# Designing an antibody Fv against a DUF4314 domain-containing protein

The target is a bacterial DUF4314 domain-containing protein.

Target sequence: MSNKTSKFRPGDIVRVLNGVRDPDFQANIGGWSGKVEEVDLIEDGSWLYTIVWDQDTLSVAGDDYESECERNNLDFERIYLEEKDLELIIISGSDNNDSFLA

Starting Fv, numbered sequentially along each of its heavy and light chains: VH: EVQLQESGPSLVKPSQTLSLTCSVTGDSITNGRWSWIRKFPGNKLEYMGYISSGGSTNYHPSLKSRISITRDTSKNQYYLQLNSVTTEDTATYYCARSSLLYWGQGTSVTVSS VL: DIVLTQSPATLSVTPGDSVSLSCRASQSVRIFLHWYQQKSHESPRLLIKYISQSLSGIPSRFSGSGSGTDFTLSINSVETEDFGMYFCQQDHFKPSTFGGGTKLEIK

Modelled complex:
């Protein structure tokens, strides 16, 4: 039961760990942040997170990232990452509930 | 549980604007991705576009010049506008949420003079 | 756009038969391939997401498999309630696209 609980939940704000690269064209996305939109358990037993980039990240990513995504027919506002590539951003008080219900 | 309900006209004349409403209960439309999909006669499905949790939109390239997806978060509704319709826009229109797990029941729209 | 080719277009079976429905993508869509059922006068219903992940409430006789460009929906021992249309969808590349569907009908 508990071994099926994801570390993050929809609505959580997460940051990409340093050194992580975009899985489709290897852009450096370490330090980028966004909101978890969806959490899915996939066949290999890992958790897949749909992350919507926040506006600060989109500004930092800039036109180059957007153009590369468009060239590849990919959504530039959203990415799919595994649990090992992410950390929770702890915002004072109300945002410390990462151990709550899965 | 999330429920979606389409509403709007069932008959629209060519060159007019098709306007549909999706009313959502059971979750806020600021959570997840909210889509419009249509099914043509002959059972072909087309993903028309979506409005994201943050309010940004993404549209099918063939529709980009005449489609608009908007929302009213206070009413928990989102909308489809499709300008300059032709008989080729005759279809059943569905609203749907993220991963297309939740669908409305669909509304049949005929474009005819 | 990514083309999803479903075959066969129509599959006529007797209840109790086991069947496989094919979906082939024009290029790799990685794991972002989903399966839907649509019965007459109903909305589509998500059966399988990410190739093989069954949704809560979906009968265990439905299973998905495949990788990259070749995907299969399997139905073990078709029941009378299973007749209808089946669609695959890719959601890796935009625009998201659907296959042309397979009609599962009673022989």
């Amino acid at each position: 039961m508990s071994n099926k609980t994801s570390k993050f939940r929809p609505g959580d704000i997460v940051r990409v760990l340093n050194g992580v690269r975009d899985p489709d064209f290897q852009a450096n996305i370490g330090g980028w942040s966004g909101k978890v939109e969806e959490v899915d358990l996939i066949e290999d037993g890992s958790w897949l997170y749909t992350i919507v980039w926040d506006q600060d990240t989109l500004s930092v990513a800039g036109d180059d990232y957007e153009s590369e995504c468009e060239r590849n027919n990919l959504d530039f506002e959203r990415i799919y990452l595994e649990e090992k590539d992410l950390e929770l951003i702890i915002i004072s008080g109300s945002d410390n509930n990462d151990s709550f219900l899965a | 549980e999330v429920q979606l309900q389409e509403s709007g006209p069932s008959l629209v004349k060519p060159s007019q604007t098709l306007s549909l409403t999706c009313s959502v209960t059971g979750d806020s439309i600021t959570n997840g991705r909210w889509s419009w999909i249509r099914k043509f006669p002959g059972n072909k499905l087309e993903y028309m576009g979506y409005i994201s949790s943050g309010g940004s939109t993404n549209y099918h390239p063939s529709l980009k010049s005449r489609i608009s997806i908007t929302r009213d978060t206070s009413k928990n509704q989102y909308y489809l506008q499709l300008n300059s319709v032709t008989t080729e826009d005759t279809a059943t229109y569905y609203c749907a949420r993220s991963s297309l797990l939740y669908w409305g029941q669909g509304t049949s729209v005929t474009v005819s003079s | 756009d990514i083309v999803l080719t479903q075959s066969p277009a129509t599959l006529s079976v007797t209840p109790g038969d086991s069947v496989s429905l094919s979906c082939r993508a024009s290029q790799s869509v990685r794991i972002f391939l989903h399966w839907y059922q649509q019965k007459s006068h109903e909305s589509p219903r998500l059966l399988i997401k990410y190739i093989s992940q069954s949704l809560s409430g979906i009968p265990s006789r439905f299973s998905g498999s495949g990788s990259g460009t070749d995907f299969t929906l399997s139905i073990n021992s078709v029941e009378t309630e299973d007749f209808g249309m089946y669609f695959c969808q890719q959601d890796h590349f935009k625009p998201s696209t659907f296959g042309g569907g397979t009609k599962l009908e009673i022989k």

All structures and effects on binding here are computed predictions, not measurements.

## Round 1

With light R30->G and light S52->T in place, the binder is predicted to bind about as well as the starting design, which remains the reference. Glycine gives up a salt bridge to target D24, and threonine only grazes target E43, where serine makes a hydrogen bond. Both contacts appear dispensable.

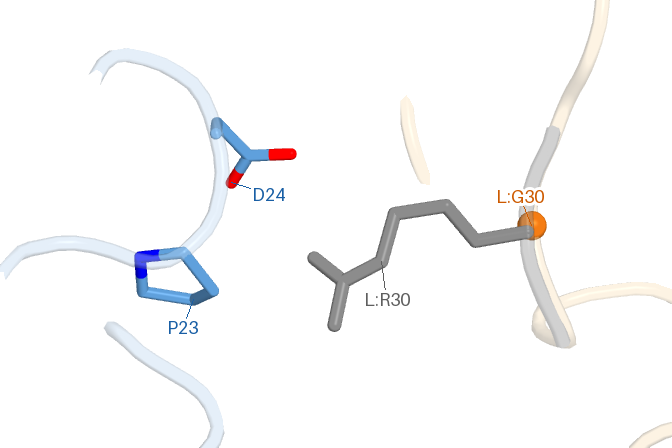
Light R30->G near target P23 and D24, with the old side chain gray, the new one orange and target residues blue. Throughout, dashed lines are the polar contacts of just the one model drawn; only those that persist from model to model count as bonds in the text.

## Round 2

Carrying heavy R33->M and heavy S53->K, the binder is expected to attach far less firmly. In the reference, heavy R33 rests against target R78 despite their like charges, and heavy S53 brushes target E37. The variant cannot be placed reliably on the target, so contacts cannot show which swap is responsible. Neither is kept.

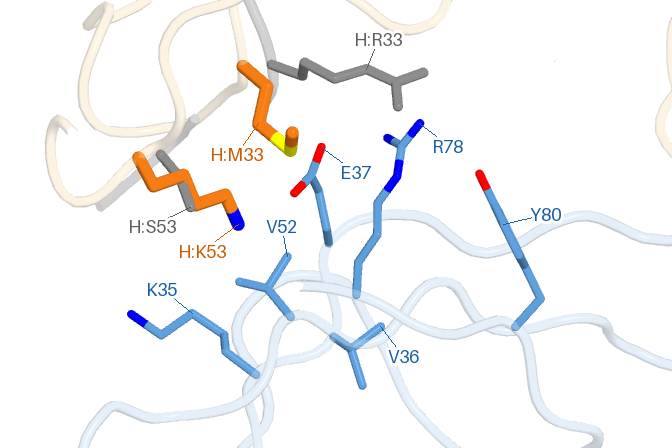
Heavy R33->M and S53->K near target K35, E37, R78 and Y80.

## Round 3

Given heavy Y50->F and heavy S99->T, the binder is modelled to bind much as before, and the reference stands. Removing the tyrosine hydroxyl costs hydrogen bonds to target D75 and R78, while threonine preserves the one to target E38. A new salt bridge from heavy R33 to target D75 may compensate.

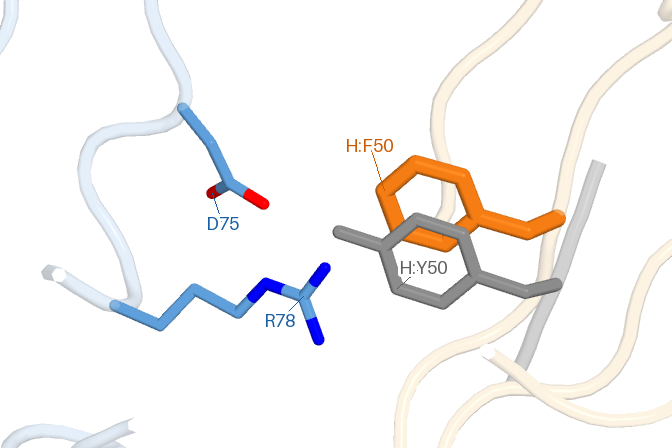
Heavy Y50->F beside target D75 and R78.

## Round 4

For light D91->R, the predicted outcome against the reference is a large loss, and the swap is dropped. The aspartate makes only glancing contact with target R78 and Y80, yet the variant has no dependable binding pose. A longer, positive side chain may crowd this spot and repel target R78.

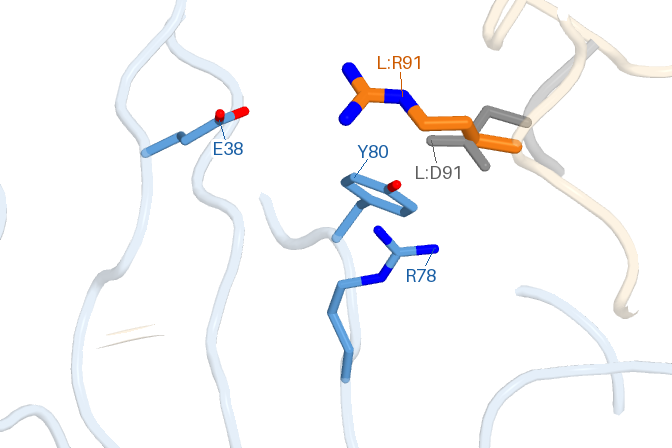
Light D91->R near target E38, R78 and Y80.

## Round 5

Owing to heavy S98->N, the complex is predicted to strengthen, and this design becomes the reference. Serine has no lasting target contact, whereas the larger asparagine reaches target E38. Heavy R33 also gains a salt bridge to target E37, so better engagement of this acidic pair may explain the gain. Light Q53 trades its hydrogen bond to the target L41 backbone for packing there.

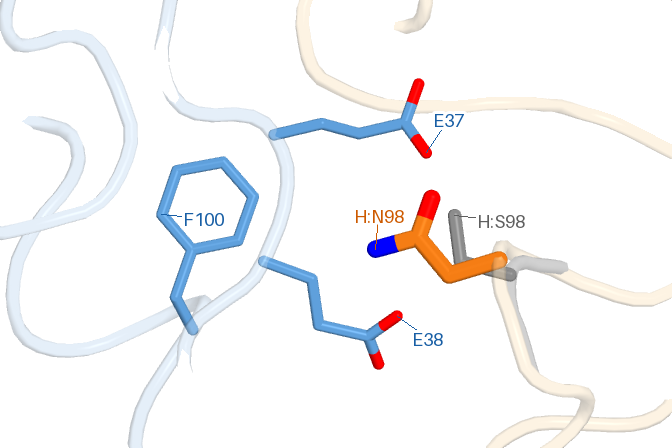
Heavy S98->N beside target E37 and E38.

## Round 6

For heavy S52->K, heavy S56->R and light K94->L, the computed call is worse binding, so the set is not adopted. Heavy K52 makes new salt bridges to target D75 and E77, and heavy R56 replaces a hydrogen bond to target E77 with a salt bridge. Light L94 keeps the backbone hydrogen bond to target N73 but loses lysine's bridge to target E70.

Meanwhile, heavy R33 lets go of target E37 and R78, and heavy N98 leaves target E38. These losses may outweigh the added charge pairs.

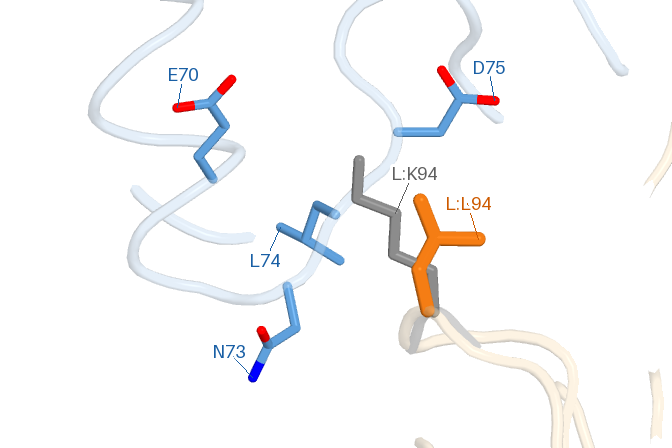
Light K94->L near target E70, N73, L74 and D75.

## Round 7

With light D91->N in place, predicted binding is far worse, and aspartate stays. In the current reference it forms a salt bridge with target R78, whereas asparagine merely brushes target Y80. Contacts with target E37 and E38 also fall away elsewhere. Since the two side chains are similar in size, the negative charge is probably what matters.

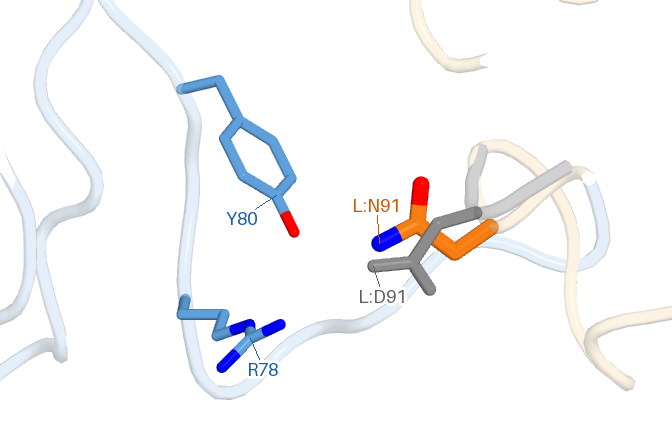
Light D91->N beside target R78 and Y80.

## Round 8

Carrying heavy L101->Q, light H92->R and light K94->L, the binder is expected to attach more firmly, and all three enter the reference. Light R92 turns a hydrogen bond with target D24 into a salt bridge. Light L94 again loses the bridge to target E70, but keeps the backbone bond to target N73 and lies against target L74 and D75. Heavy position 101 has no stable target contact either way.

Elsewhere, the heavy S99 backbone gains a hydrogen bond to target E38, while light Y50 and S52 lose theirs to target D40 and E43. The new salt bridge plausibly helps, but no swap is isolated.

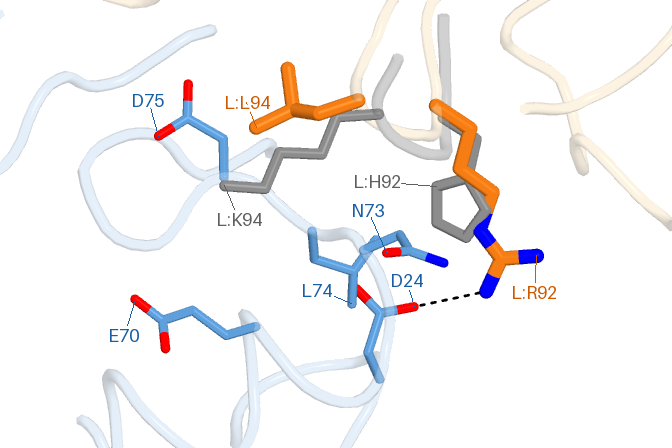
Light K94->L and H92->R near target D24, E70, N73, L74 and D75.

## Round 9

Given light F93->N, the binder is modelled to bind less readily, so phenylalanine stays. Its ring lies against target N73 and L74, while asparagine offers a hydrogen bond to the target N72 backbone instead. That bond apparently does not repay the lost packing.

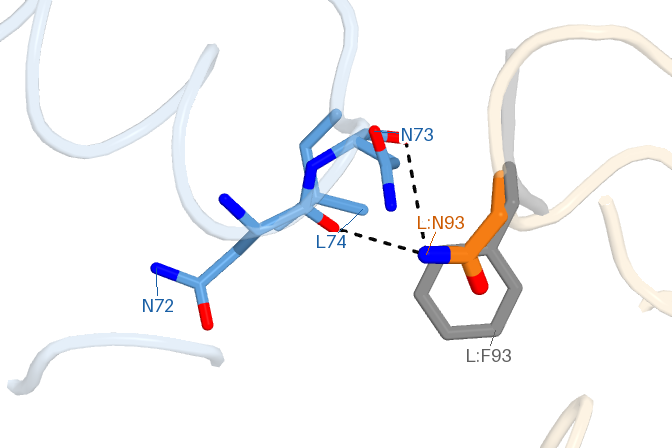
Light F93->N beside target N72, N73 and L74.

## Round 10

The predicted outcome for light K49->R is a large loss against the reference, which is retained. This framework lysine bridges both target E38 and D40 and packs against the latter. Arginine keeps only the bridge to target D40, although light Y50 regains a hydrogen bond there. With charge unchanged, lysine's shape seems to fit this acidic pair better.

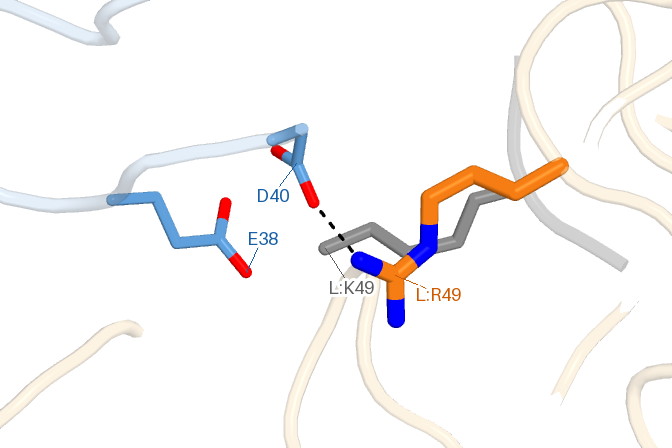
Light K49->R beside target E38 and D40.

## Round 11

After light Q53->R, the complex is predicted to hold about as before, and the swap is not kept. Glutamine sits against target L41 and I42, while arginine contacts target L41 and hydrogen-bonds to its backbone. Light S52 regains its bond to target E43 as heavy S99 loses its backbone bond to target E38, suggesting an even trade.

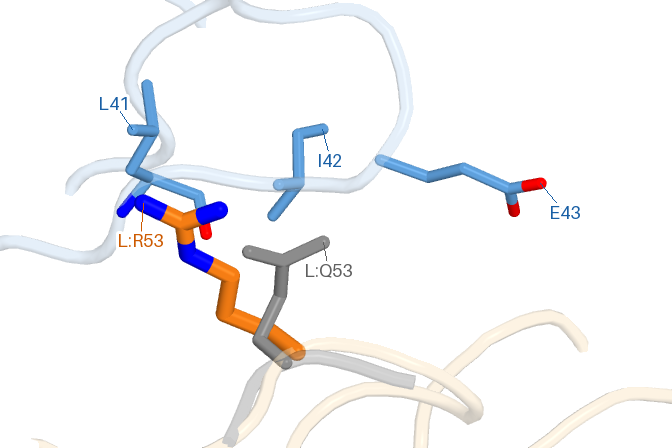
Light Q53->R near target L41, I42 and E43.

## Round 12

For heavy G32->E and heavy S56->N, the computed call is worse binding, and both are dropped. Asparagine preserves serine's hydrogen bond to target E77 and adds packing. Glutamate presses a negative charge against target E37, which glycine hardly reaches, and heavy N98 and S99 lose contacts with target E38. Repulsion is the likelier cause, though the swaps are not tested apart.

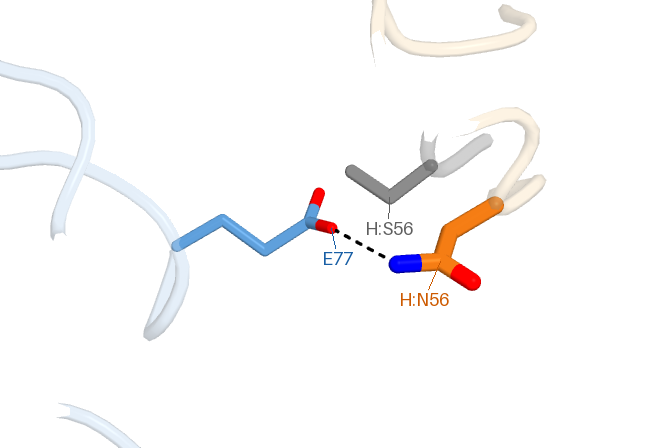
Heavy S56->N beside target E77.

## Round 13

With heavy S56->R alone in place, the binder is predicted to bind better and becomes the reference. Serine offers only a hydrogen bond to target E77. Arginine forms a salt bridge there and lies along target F76 and E77, so both its charge and its length seem to suit this acidic loop. Heavy R33, S52 and N98 also gain contacts with target D75, E77 and E37, respectively.

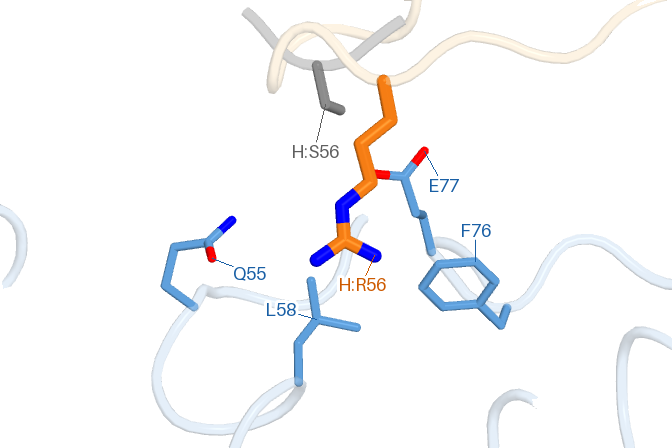
Heavy S56->R beside target F76 and E77.

## Round 14

Carrying heavy S52->K and heavy G54->S, the binder is expected to attach more firmly, and both join the reference. Lysine replaces a hydrogen bond to target E77 with packing and salt bridges at target D75 and E77. Heavy S54 adds a hydrogen bond to target E77, where glycine has no lasting contact. Heavy R33 shifts its bridge from target D75 to E37.

The reference now includes every swap from round 6, so their effect seems to depend on the surrounding sequence.

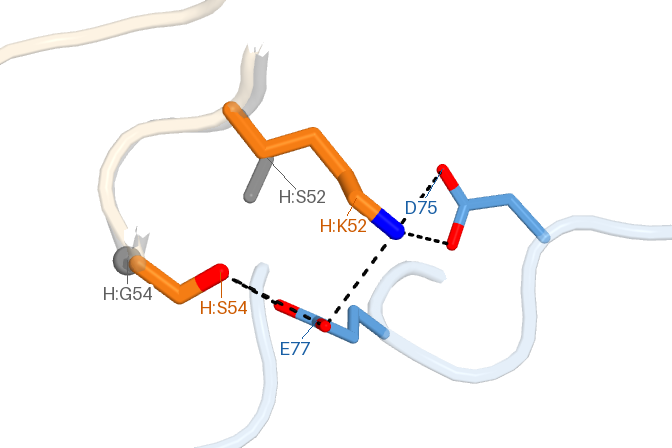
Heavy S52->K and G54->S beside target D75 and E77.

## Round 15

Given light F32->Y, light D91->W and light F93->L, the binder is modelled to bind far less readily, and none is kept. In the reference, light F32 rests on target Y80, light D91 skims target R78 and Y80, and light F93 covers target N73 and L74. The variant yields no trustworthy pose to compare. Losing the aspartate is a plausible cause in view of rounds 4 and 7, but the other swaps may contribute.

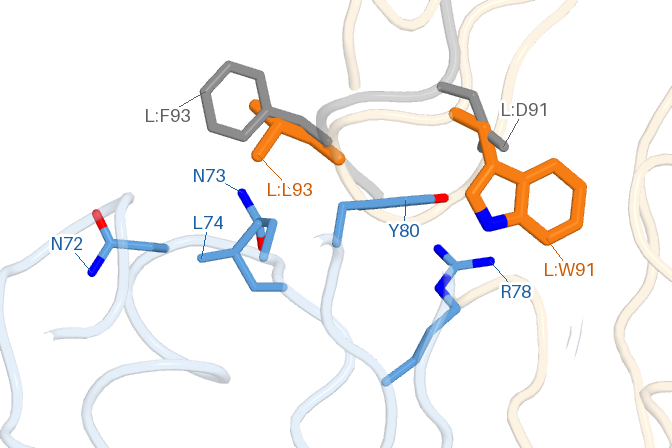
Light F93->L and D91->W near target N73, L74, R78 and Y80.

## Round 16

For heavy N98->D, heavy Q101->L and light I31->N, the predicted outcome is a large loss, leaving the reference unchanged. Aspartate puts a negative charge beside target E37 and E38, where neutral asparagine packs. Light N31 loses most of isoleucine's contact with target I42, and heavy L101 loses a faint touch on target E38. Repulsion and poorer hydrophobic packing may both be at work.

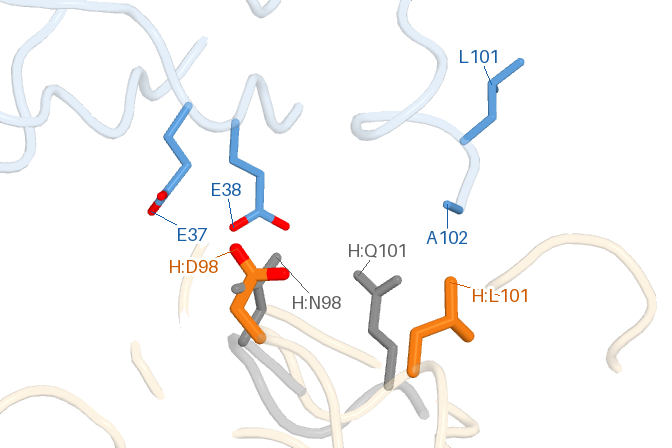
Heavy N98->D and Q101->L near target E37 and E38.

## Round 17

Owing to heavy N98->R and light I31->H, the complex is predicted to weaken sharply, and both are discarded. Heavy N98 lies against target E37 and E38, and light I31 against target I42, but the variant's placement is too uncertain to assign new contacts. Arginine may be too bulky despite its complementary charge, or histidine may suit the hydrophobic patch poorly.

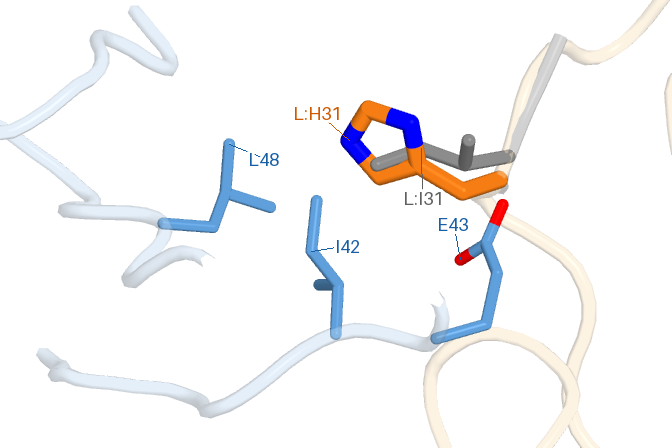
Light I31->H near target I42, E43 and L48.

## Round 18

For heavy K52->S, heavy R56->S and light Q53->K, the computed call is far worse binding, so the reference stands. The serines give up salt bridges to target E66, D75 and E77, though heavy S56 still hydrogen-bonds to the last. Heavy S54 also loses its bond to target E77. Light K53 exchanges packing at target L41 for a bridge to target D40, apparently too little to compensate.

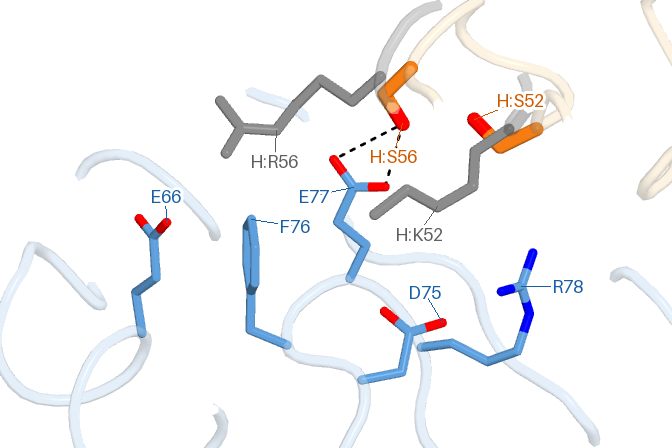
Heavy R56->S and K52->S near target E66, D75, F76 and E77.

## Final design

The best design is the reference from round 14, predicted to bind far better than the start and with a confidently modelled interface. It carries heavy S52->K, G54->S, S56->R, S98->N and L101->Q, plus light H92->R and K94->L.

Final sequence: VH: EVQLQESGPSLVKPSQTLSLTCSVTGDSITNGRWSWIRKFPGNKLEYMGYIKSSGRTNYHPSLKSRISITRDTSKNQYYLQLNSVTTEDTATYYCARNSLQYWGQGTSVTVSS VL: DIVLTQSPATLSVTPGDSVSLSCRASQSVRIFLHWYQQKSHESPRLLIKYISQSLSGIPSRFSGSGSGTDFTLSINSVETEDFGMYFCQQDRFLPSTFGGGTKLEIK

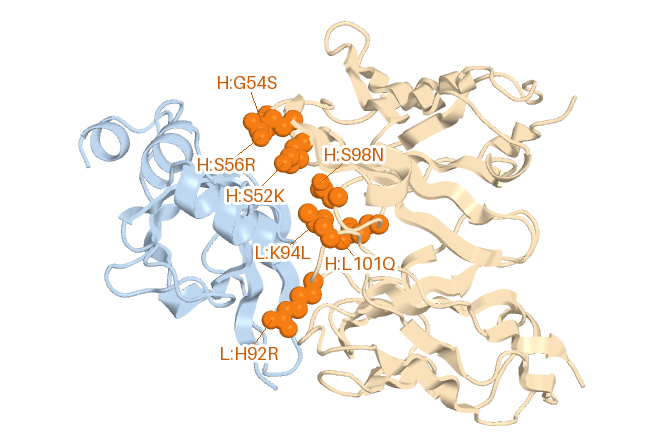
The final complex, with the target pale blue, the binder pale orange and side chains that differ from the start as orange spheres.

## What this target wants from a binder

The predictions favor well-placed positive side chains against a largely acidic surface. Heavy K52 and R56 together engage target E66, D75 and E77, supported by a hydrogen bond from heavy S54. Heavy R33 and light K49 cover target E37, E38 and D40, and light R92 pairs with target D24. Beside target E37 and E38, heavy position 98 does best with neutral asparagine. Of the retained swaps, only heavy S98->N and S56->R show a predicted gain in isolation.

They also favor aspartate at light position 91, near target R78, and hydrophobic or aromatic packing from the light chain: light I31 and Y50 on target I42, light F32 on target Y80, and light F93 and L94 around target L74.

The predictions argue against replacing light D91, substituting arginine for light K49, or trading the light F93 ring for a small polar group. Combined swaps suggest, less certainly, avoiding acidic residues at heavy positions 32 and 98 and a bulky one at heavy 98.